# Fitting a minibinder to the helical surface of RecX

How does a small protein cover exposed hydrocarbon while accommodating the charged and polar groups beside it? That is the problem at this site on the regulatory protein RecX from a Dehalococcoidia bacterium, where leucines lie among serine, glutamine, tyrosine and arginine side chains.

The target sequence, possibly a single domain: MTQDDKAIQKALGRALNLISYRQRTESELRRRLSEKAAPDVVDVAVEQLKERGLIDDAKYAREWSDSRSRRSPRSSRMIVRELVNKGVSPHLAELSVEELDDDDTAHDAASRFAMRLADADYEQFHRRLWGHLQRRGYGAGVSRRVISRLWQQRQKDLTQ

The starting minibinder, 78 residues long: SDEEDFSFALLFSAAIIKSGNFNEQLINALRLTFAGNEELVKKVIERVKKSGDSKAVKKLVKVLEEILEEVKAEAKKQ

Folding the sequences together gives this model.
Amino acid sequence: MTQDDKAIQKALGRALNLISYRQRTESELRRRLSEKAAPDVVDVAVEQLKERGLIDDAKYAREWSDSRSRRSPRSSRMIVRELVNKGVSPHLAELSVEELDDDDTAHDAASRFAMRLADADYEQFHRRLWGHLQRRGYGAGVSRRVISRLWQQRQKDLTQ
Amino acid sequence: SDEEDFSFALLFSAAIIKSGNFNEQLINALRLTFAGNEELVKKVIERVKKSGDSKAVKKLVKVLEEILEEVKAEAKKQ
Repeated sequence: MTQDDKAIQKALGRALNLISYRQRTESELRRRLSEKAAPDVVDVAVEQLKERGLIDDAKYAREWSDSRSRRSPRSSRMIVRELVNKGVSPHLAELSVEELDDDDTAHDAASRFAMRLADADYEQFHRRLWGHLQRRGYGAGVSRRVISRLWQQRQKDLTQ
Repeated sequence: SDEEDFSFALLFSAAIIKSGNFNEQLINALRLTFAGNEELVKKVIERVKKSGDSKAVKKLVKVLEEILEEVKAEAKKQ
């Protein structure tokens, strides 16, 4: 076993230990491996991990986006920003959200929150929902449309 | 090569044993590394058994034996 082979095995072992606790992006693994390994060793280790599916930023992005859409919806823009901060390329981050409809996810998030606003007048209703949607990264246009739709539905339900 | 795949599979196995975390990503990577190679799976099982008898080792052996059965079953269909 050559000196290069020993260094590569060390880097692989370190990367596998990191991955065993949670999925990692390529950027995070390169940063962590570079702390102790030369650039050419890191390159070889990362390539071997990719060949075996242990680095897969496209999969990371899809799973992140899916998780964010189900439990606590966030806007597509916020999801893309989160993924880029994790080291996913902008291209892969944009792909992971291309099928999301911000109006639909914002409506879902706002509908659940609105259950707490049954006694609110329009001003309080709008203010509270606006803050809720802004914290989740939804834009002004989406937020206005969603709040207006929910208010109209509430008024319709009250006259029935 | 088989030698590289064997070395890689042992590194995977060591990481799983050390963490005690049976991460689906690592298990699937083992499947990919084996690529249906029945003899490779058998070799890894033997080496993992010799590494100890902790709960993590025993659980990993069970997982590897399930992969071996998958490989055997797939070979029969072909």

All structures here are computed, and every effect on binding is a judgment drawn from a model's assessment of the interface, with nothing measured. Each variant is made from, and compared with, the best design so far, called the template. Edits always refer to binder residues.

## The connecting loop and the flanking contacts

Binder F22 lies in the loop between the first two helices and makes no steady target contact. What does F22→L do?

Prediction: Binding is predicted to improve, and this variant becomes the template. L22 has no steady target contact either, and binder L26 stops packing on target S20. The contacts do not explain the gain.

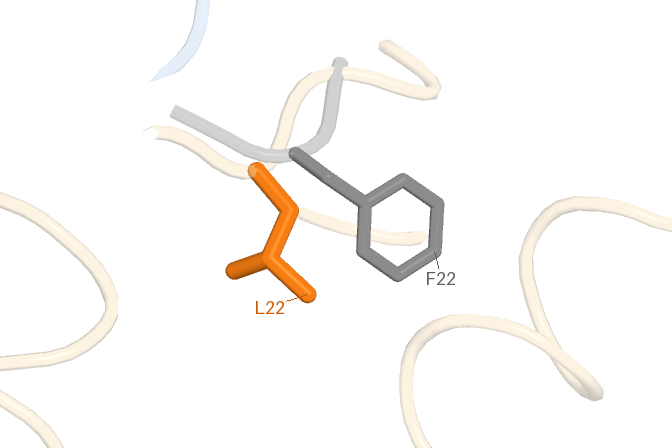
Binder edit F22→L, with no target residue near enough to draw; in the close-ups, old side chains are gray, new ones orange and target residues blue. Each close-up shows one of several predicted models, with close polar atoms joined by dashes; the text goes by what most predictions agree on, which may be fewer bonds.

Binder D5, in helix 1, forms a salt bridge with target R52, while A29, in helix 2, rests on target L54. What follows from D5→E with A29→P?

Prediction: The pair is predicted to impair binding and is dropped. E5 keeps the salt bridge and P29 still meets L54, but binder N21 and Q25 lose their hydrogen bonds to the target backbone. Proline lacks the amide hydrogen a helix uses and may distort helix 2, though neither edit is tested alone.

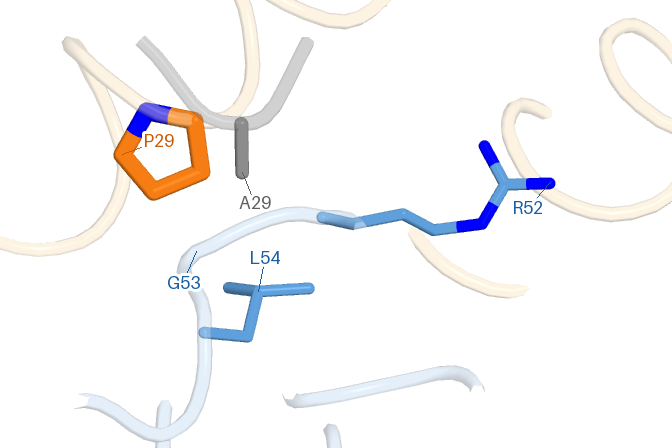
Binder edit A29→P beside target R52, G53 and L54.

Binder F12, in helix 1, packs against target L16 and L54, and L32, in helix 2, lies against target R52. How do F12→L and L32→E fare together?

Prediction: Modelled binding stays about level, so the template stands. Binder L12 reaches only L16, and E32 makes no steady contact despite carrying a charge opposite to arginine's. Binder Q25 now packs on target L54 and hydrogen bonds to its backbone, perhaps offsetting the losses.

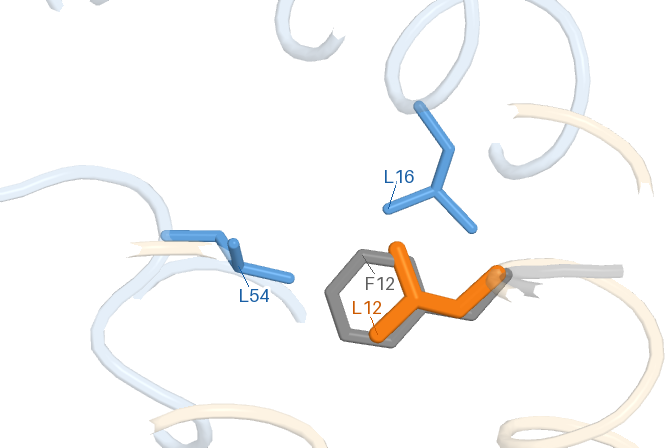
Binder edit F12→L with target L16 and L54.

D5→S removes the binder's charged partner for target R52. How does binding respond?

Prediction: Little change is expected, and the edit is not adopted. S5 only grazes R52. The salt bridge appears to contribute little, as is common when water competes for both charges.

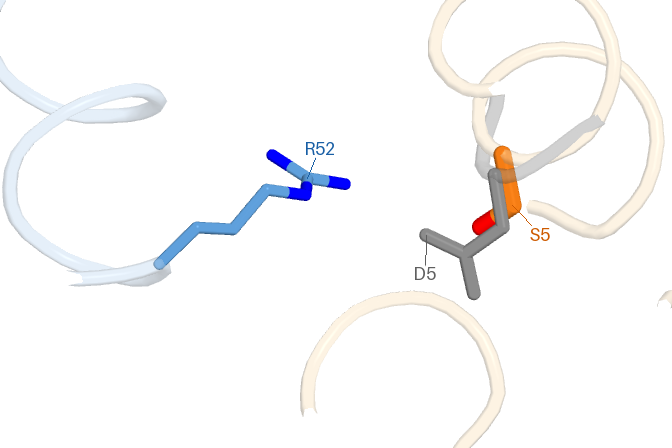
Binder edit D5→S next to target R52.

## Around target L16, S20 and Y21

Binder A15, in helix 1, sits against target L16, and loop residue N21 hydrogen bonds to the backbone of target S20. What happens with A15→N and N21→K?

Prediction: These edits are predicted to impair binding, leaving the template unchanged. N15 still touches L16, while K21 lies against target S20 and Y21 without the backbone bond. Binder F8 also loses touch with target L16. A polar amide against leucine could be costly, as could the missing bond, but the pairing prevents assigning blame.

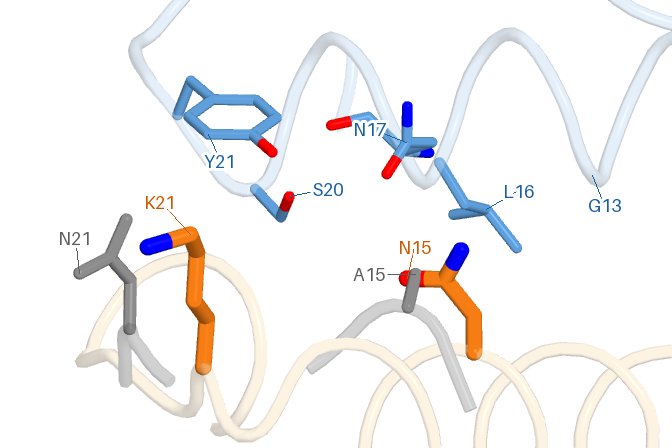
Binder edits A15→N and N21→K near target G13, L16, N17, S20 and Y21.

Binder S19, in helix 1, hydrogen bonds to target S20 and nestles against S20 and Y21. What if S19→Y is combined with D5→M, which replaces the salt-bridge partner of target R52?

Prediction: Binding is predicted to be severely impaired, and the variant is discarded. The model cannot place the binder reliably, so new contacts are unknown. Since D5 can give way to serine, suspicion falls on a bulky tyrosine crowding the space of S19, although methionine may contribute.

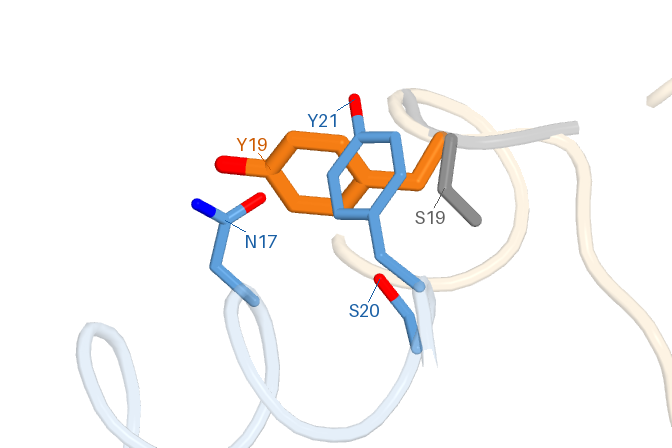
Binder edit S19→Y, laid onto the template's pose, with target N17, S20 and Y21.

## The leucine patch and its rim

Binder F8, in helix 1, packs among target L12, L16, L49, R52 and L54. What is the effect of adding a hydroxyl with F8→Y?

Prediction: The edit is predicted to impair binding, so F8 stays. Y8 hydrogen bonds to target Q48 and packs on L12, Q48 and R52, but leaves L16, L49 and L54. The hydroxyl probably draws the ring toward the polar rim, and the new bond seems not to repay the lost packing.

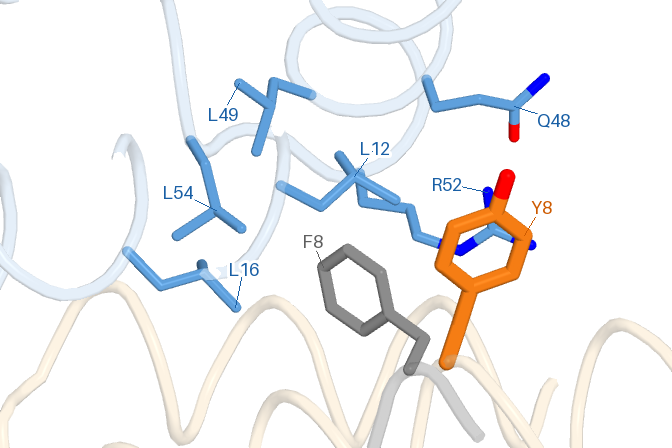
Binder edit F8→Y among target L12, L16, Q48, L49, R52 and L54.

F8→L puts a smaller, branched hydrocarbon in place of the ring that spans those target leucines and R52. How does it compare?

Prediction: Impaired binding is predicted, and the template is retained. L8 merely brushes target L12, Q48 and R52. Hydrophobicity alone seems insufficient, since leucine lacks the ring's reach and broad face.

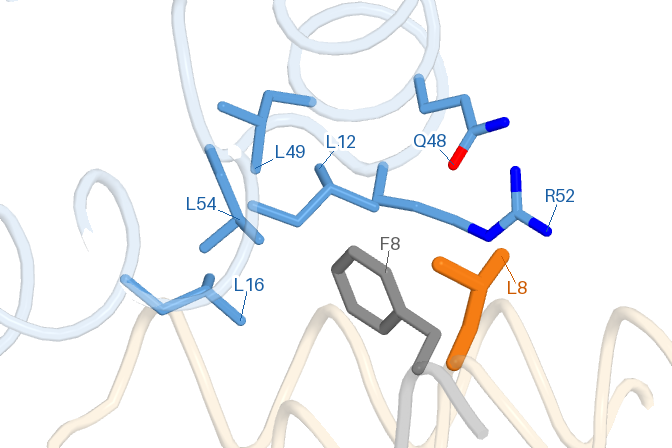
Binder edit F8→L with target L12, L16, Q48, L49, R52 and L54.

In helix 2, binder Q25 hydrogen bonds to the backbone of target G53, and L32 packs on target R52. What comes of Q25→E with L32→F?

Prediction: The combination is predicted to impair binding and is not kept. F32 packs on target E51 and R52, while E25 loses the backbone bond and sits near the like charge of target E63. Repulsion is a plausible cause, but the effect of F32 cannot be separated from it.

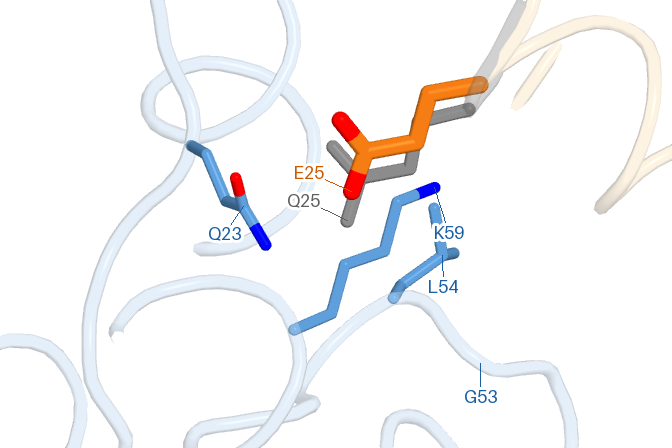
Binder edit Q25→E near target Q23, G53, L54 and K59.

Binder F8 covers the leucine patch, and N21 bonds to the backbone of target S20. What happens when F8→Y is paired with N21→V?

Prediction: Computed binding is roughly unchanged, and the template stands. The binder shifts, with Y8 on target V44 and Q48 and binder L11 on target D5 and I8. V21 has no steady contact, and the salt bridge to target R52 disappears. This looks like a different way of docking, so it does not show that tyrosine suits the original patch.

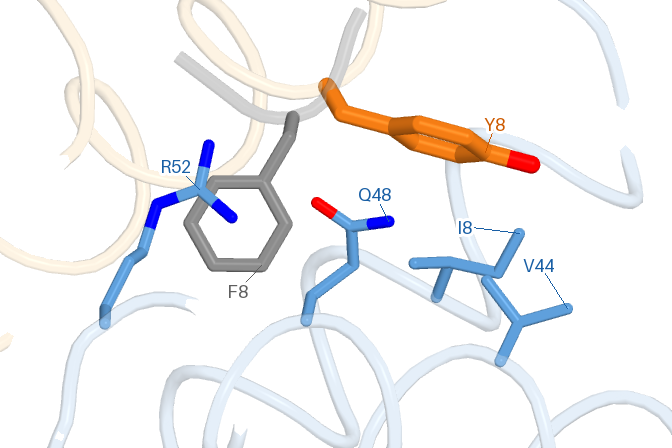
Binder edit F8→Y, with the old binder laid onto the new pose, beside target I8, V44, Q48 and R52.

Binder K18, in helix 1, only skims target N17 and Y21, whereas F8 lies against the leucines and R52. What do F8→Q and K18→I do?

Prediction: The model predicts a large impairment and finds no dependable placement for the binder, so both edits are dropped. Putting a polar amide on the leucine patch is the likelier cause, though I18 is never examined alone.

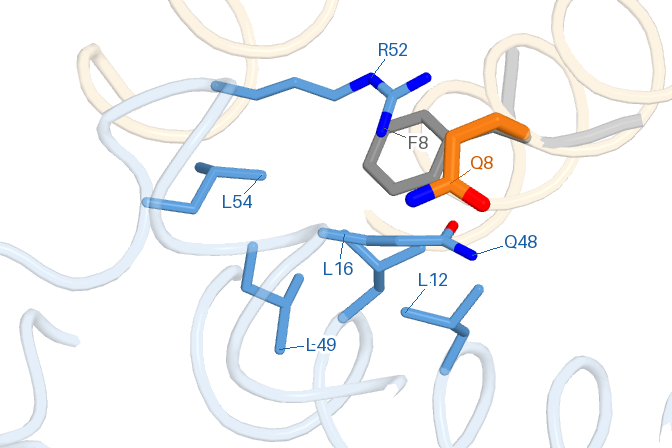
Binder edit F8→Q, laid onto the template's pose, with target L12, L16, Q48, L49, R52 and L54.

## Along the face of helix 1

One turn from F8, binder F12 touches target L16 and L54. How does F12→Q fare?

Prediction: Predicted binding holds about steady, and the edit is not carried forward. Q12 keeps the L16 contact, while binder Q25 packs on L54 and bonds to its backbone. Binder N23 adds a bond to the backbone of target I19. Neighbors may be compensating, which suggests position 12 does not need a ring.

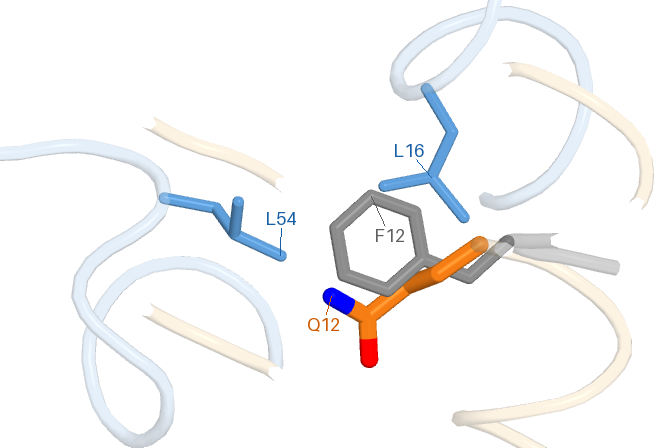
Binder edit F12→Q with target L16 and L54.

Binder S7, in helix 1, hydrogen bonds to target Q9, and F12 packs on target L16 and L54. What results from S7→T with F12→L?

Prediction: Together they are predicted to improve binding, and both enter the template. T7 packs on Q9 in place of the hydrogen bond, and binder L12 keeps L16. Binder Q25 settles against target L54, and F8 adds target Q48. Threonine's methyl group and the room freed at position 12 may both help the fit. Neither edit is isolated, and F12→L earlier gave no gain alongside L32→E.

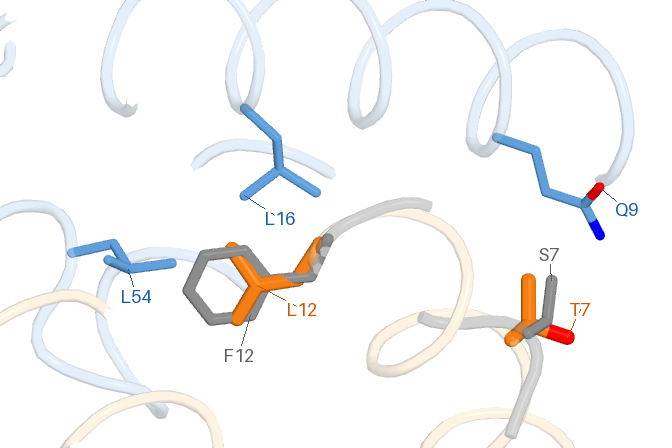
Binder edits S7→T and F12→L with target Q9, L16 and L54.

Binder F8 now contacts target L12, L16, Q48, L49, R52 and L54. What does the larger ring of F8→W bring?

Prediction: Tryptophan is predicted to impair binding and is not adopted. W8 touches the same residues, but binder T7 loses target Q9, and binder L32 and T33 lose their packing and hydrogen bond, respectively, with target R52. The extra bulk may push neighboring contacts apart, despite new bonds from binder N23 and Q25.

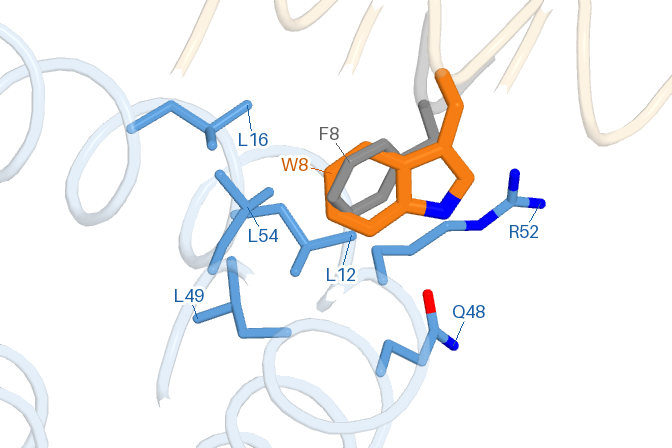
Binder edit F8→W among target L12, L16, Q48, L49, R52 and L54.

F8→N places a short amide where the ring meets the target leucines, Q48 and R52. What is the effect?

Prediction: Binding is predicted to be greatly impaired, so F8 remains. N8 hydrogen bonds to target R52 and rests against it, but touches none of the leucines. The binder's D5 salt bridge and the bond from S19 to target S20 also vanish. Leaving the patch uncovered probably loosens the wider interface.

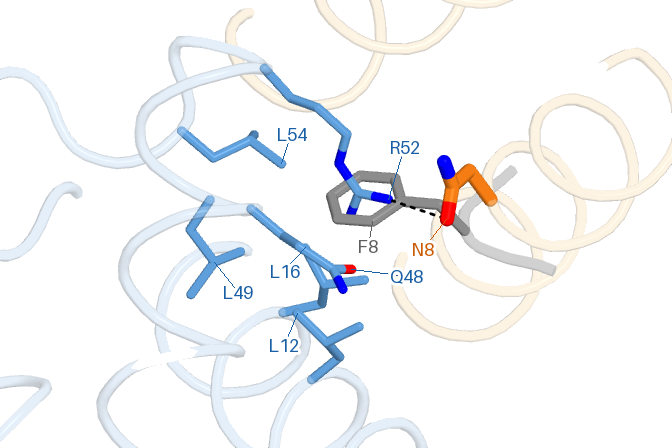
Binder edit F8→N with target L12, L16, Q48, L49, R52 and L54.

Binder D5 still pairs with target R52 in the template carrying T7 and L12. What does D5→S do here?

Prediction: No appreciable change in binding is predicted, and D5 is retained. S5 again makes only glancing contact with R52, supporting the inference that this salt bridge is dispensable.

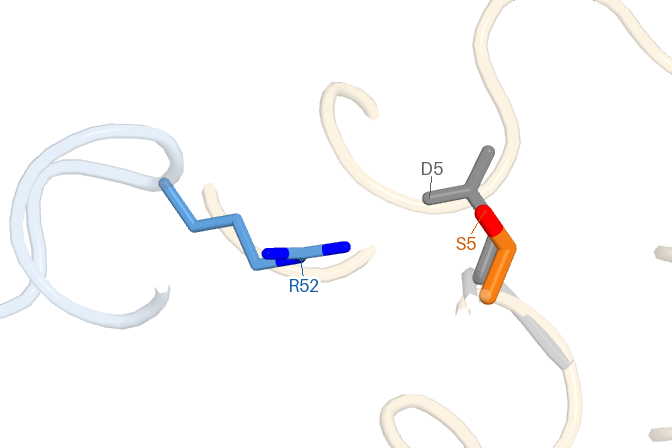
Binder edit D5→S beside target R52.

## What this surface asks of a binder

The best design overall carries F22→L, S7→T and F12→L, and is predicted to bind far better than the start, with a confidently modelled interface.

Its sequence: SDEEDFTFALLLSAAIIKSGNLNEQLINALRLTFAGNEELVKKVIERVKKSGDSKAVKKLVKVLEEILEEVKAEAKKQ

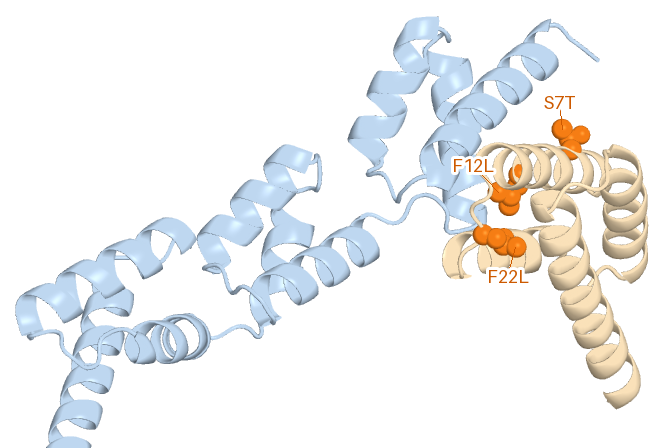
The final complex, with the target pale blue, the binder pale orange and side chains that differ from the start shown as orange spheres.

Above all, the predictions favor phenylalanine at binder position 8, covering target L12, L16, L49 and L54 between Q48 and R52. Leucine appears too small, tryptophan too bulky, and tyrosine and the amides too polar for this patch.

Around that ring, the favored design uses modest side chains: T7 on target Q9, L11 on target Q9 and L12, and binder L12 and A15 on target L16. Position 12 also tolerates glutamine. Binder S19 and N21 hydrogen bond to target S20, while Q25 and A29 cover target L54. Binder L32, T33 and D5 meet target R52, although the charge at position 5 seems optional. Leucine is favored over phenylalanine at loop position 22, for reasons the contacts do not reveal.

More tentatively, because the evidence comes from paired edits, the predictions favor keeping position 15 small and nonpolar, and avoiding bulk at 19, negative charge at 25 and proline at 29.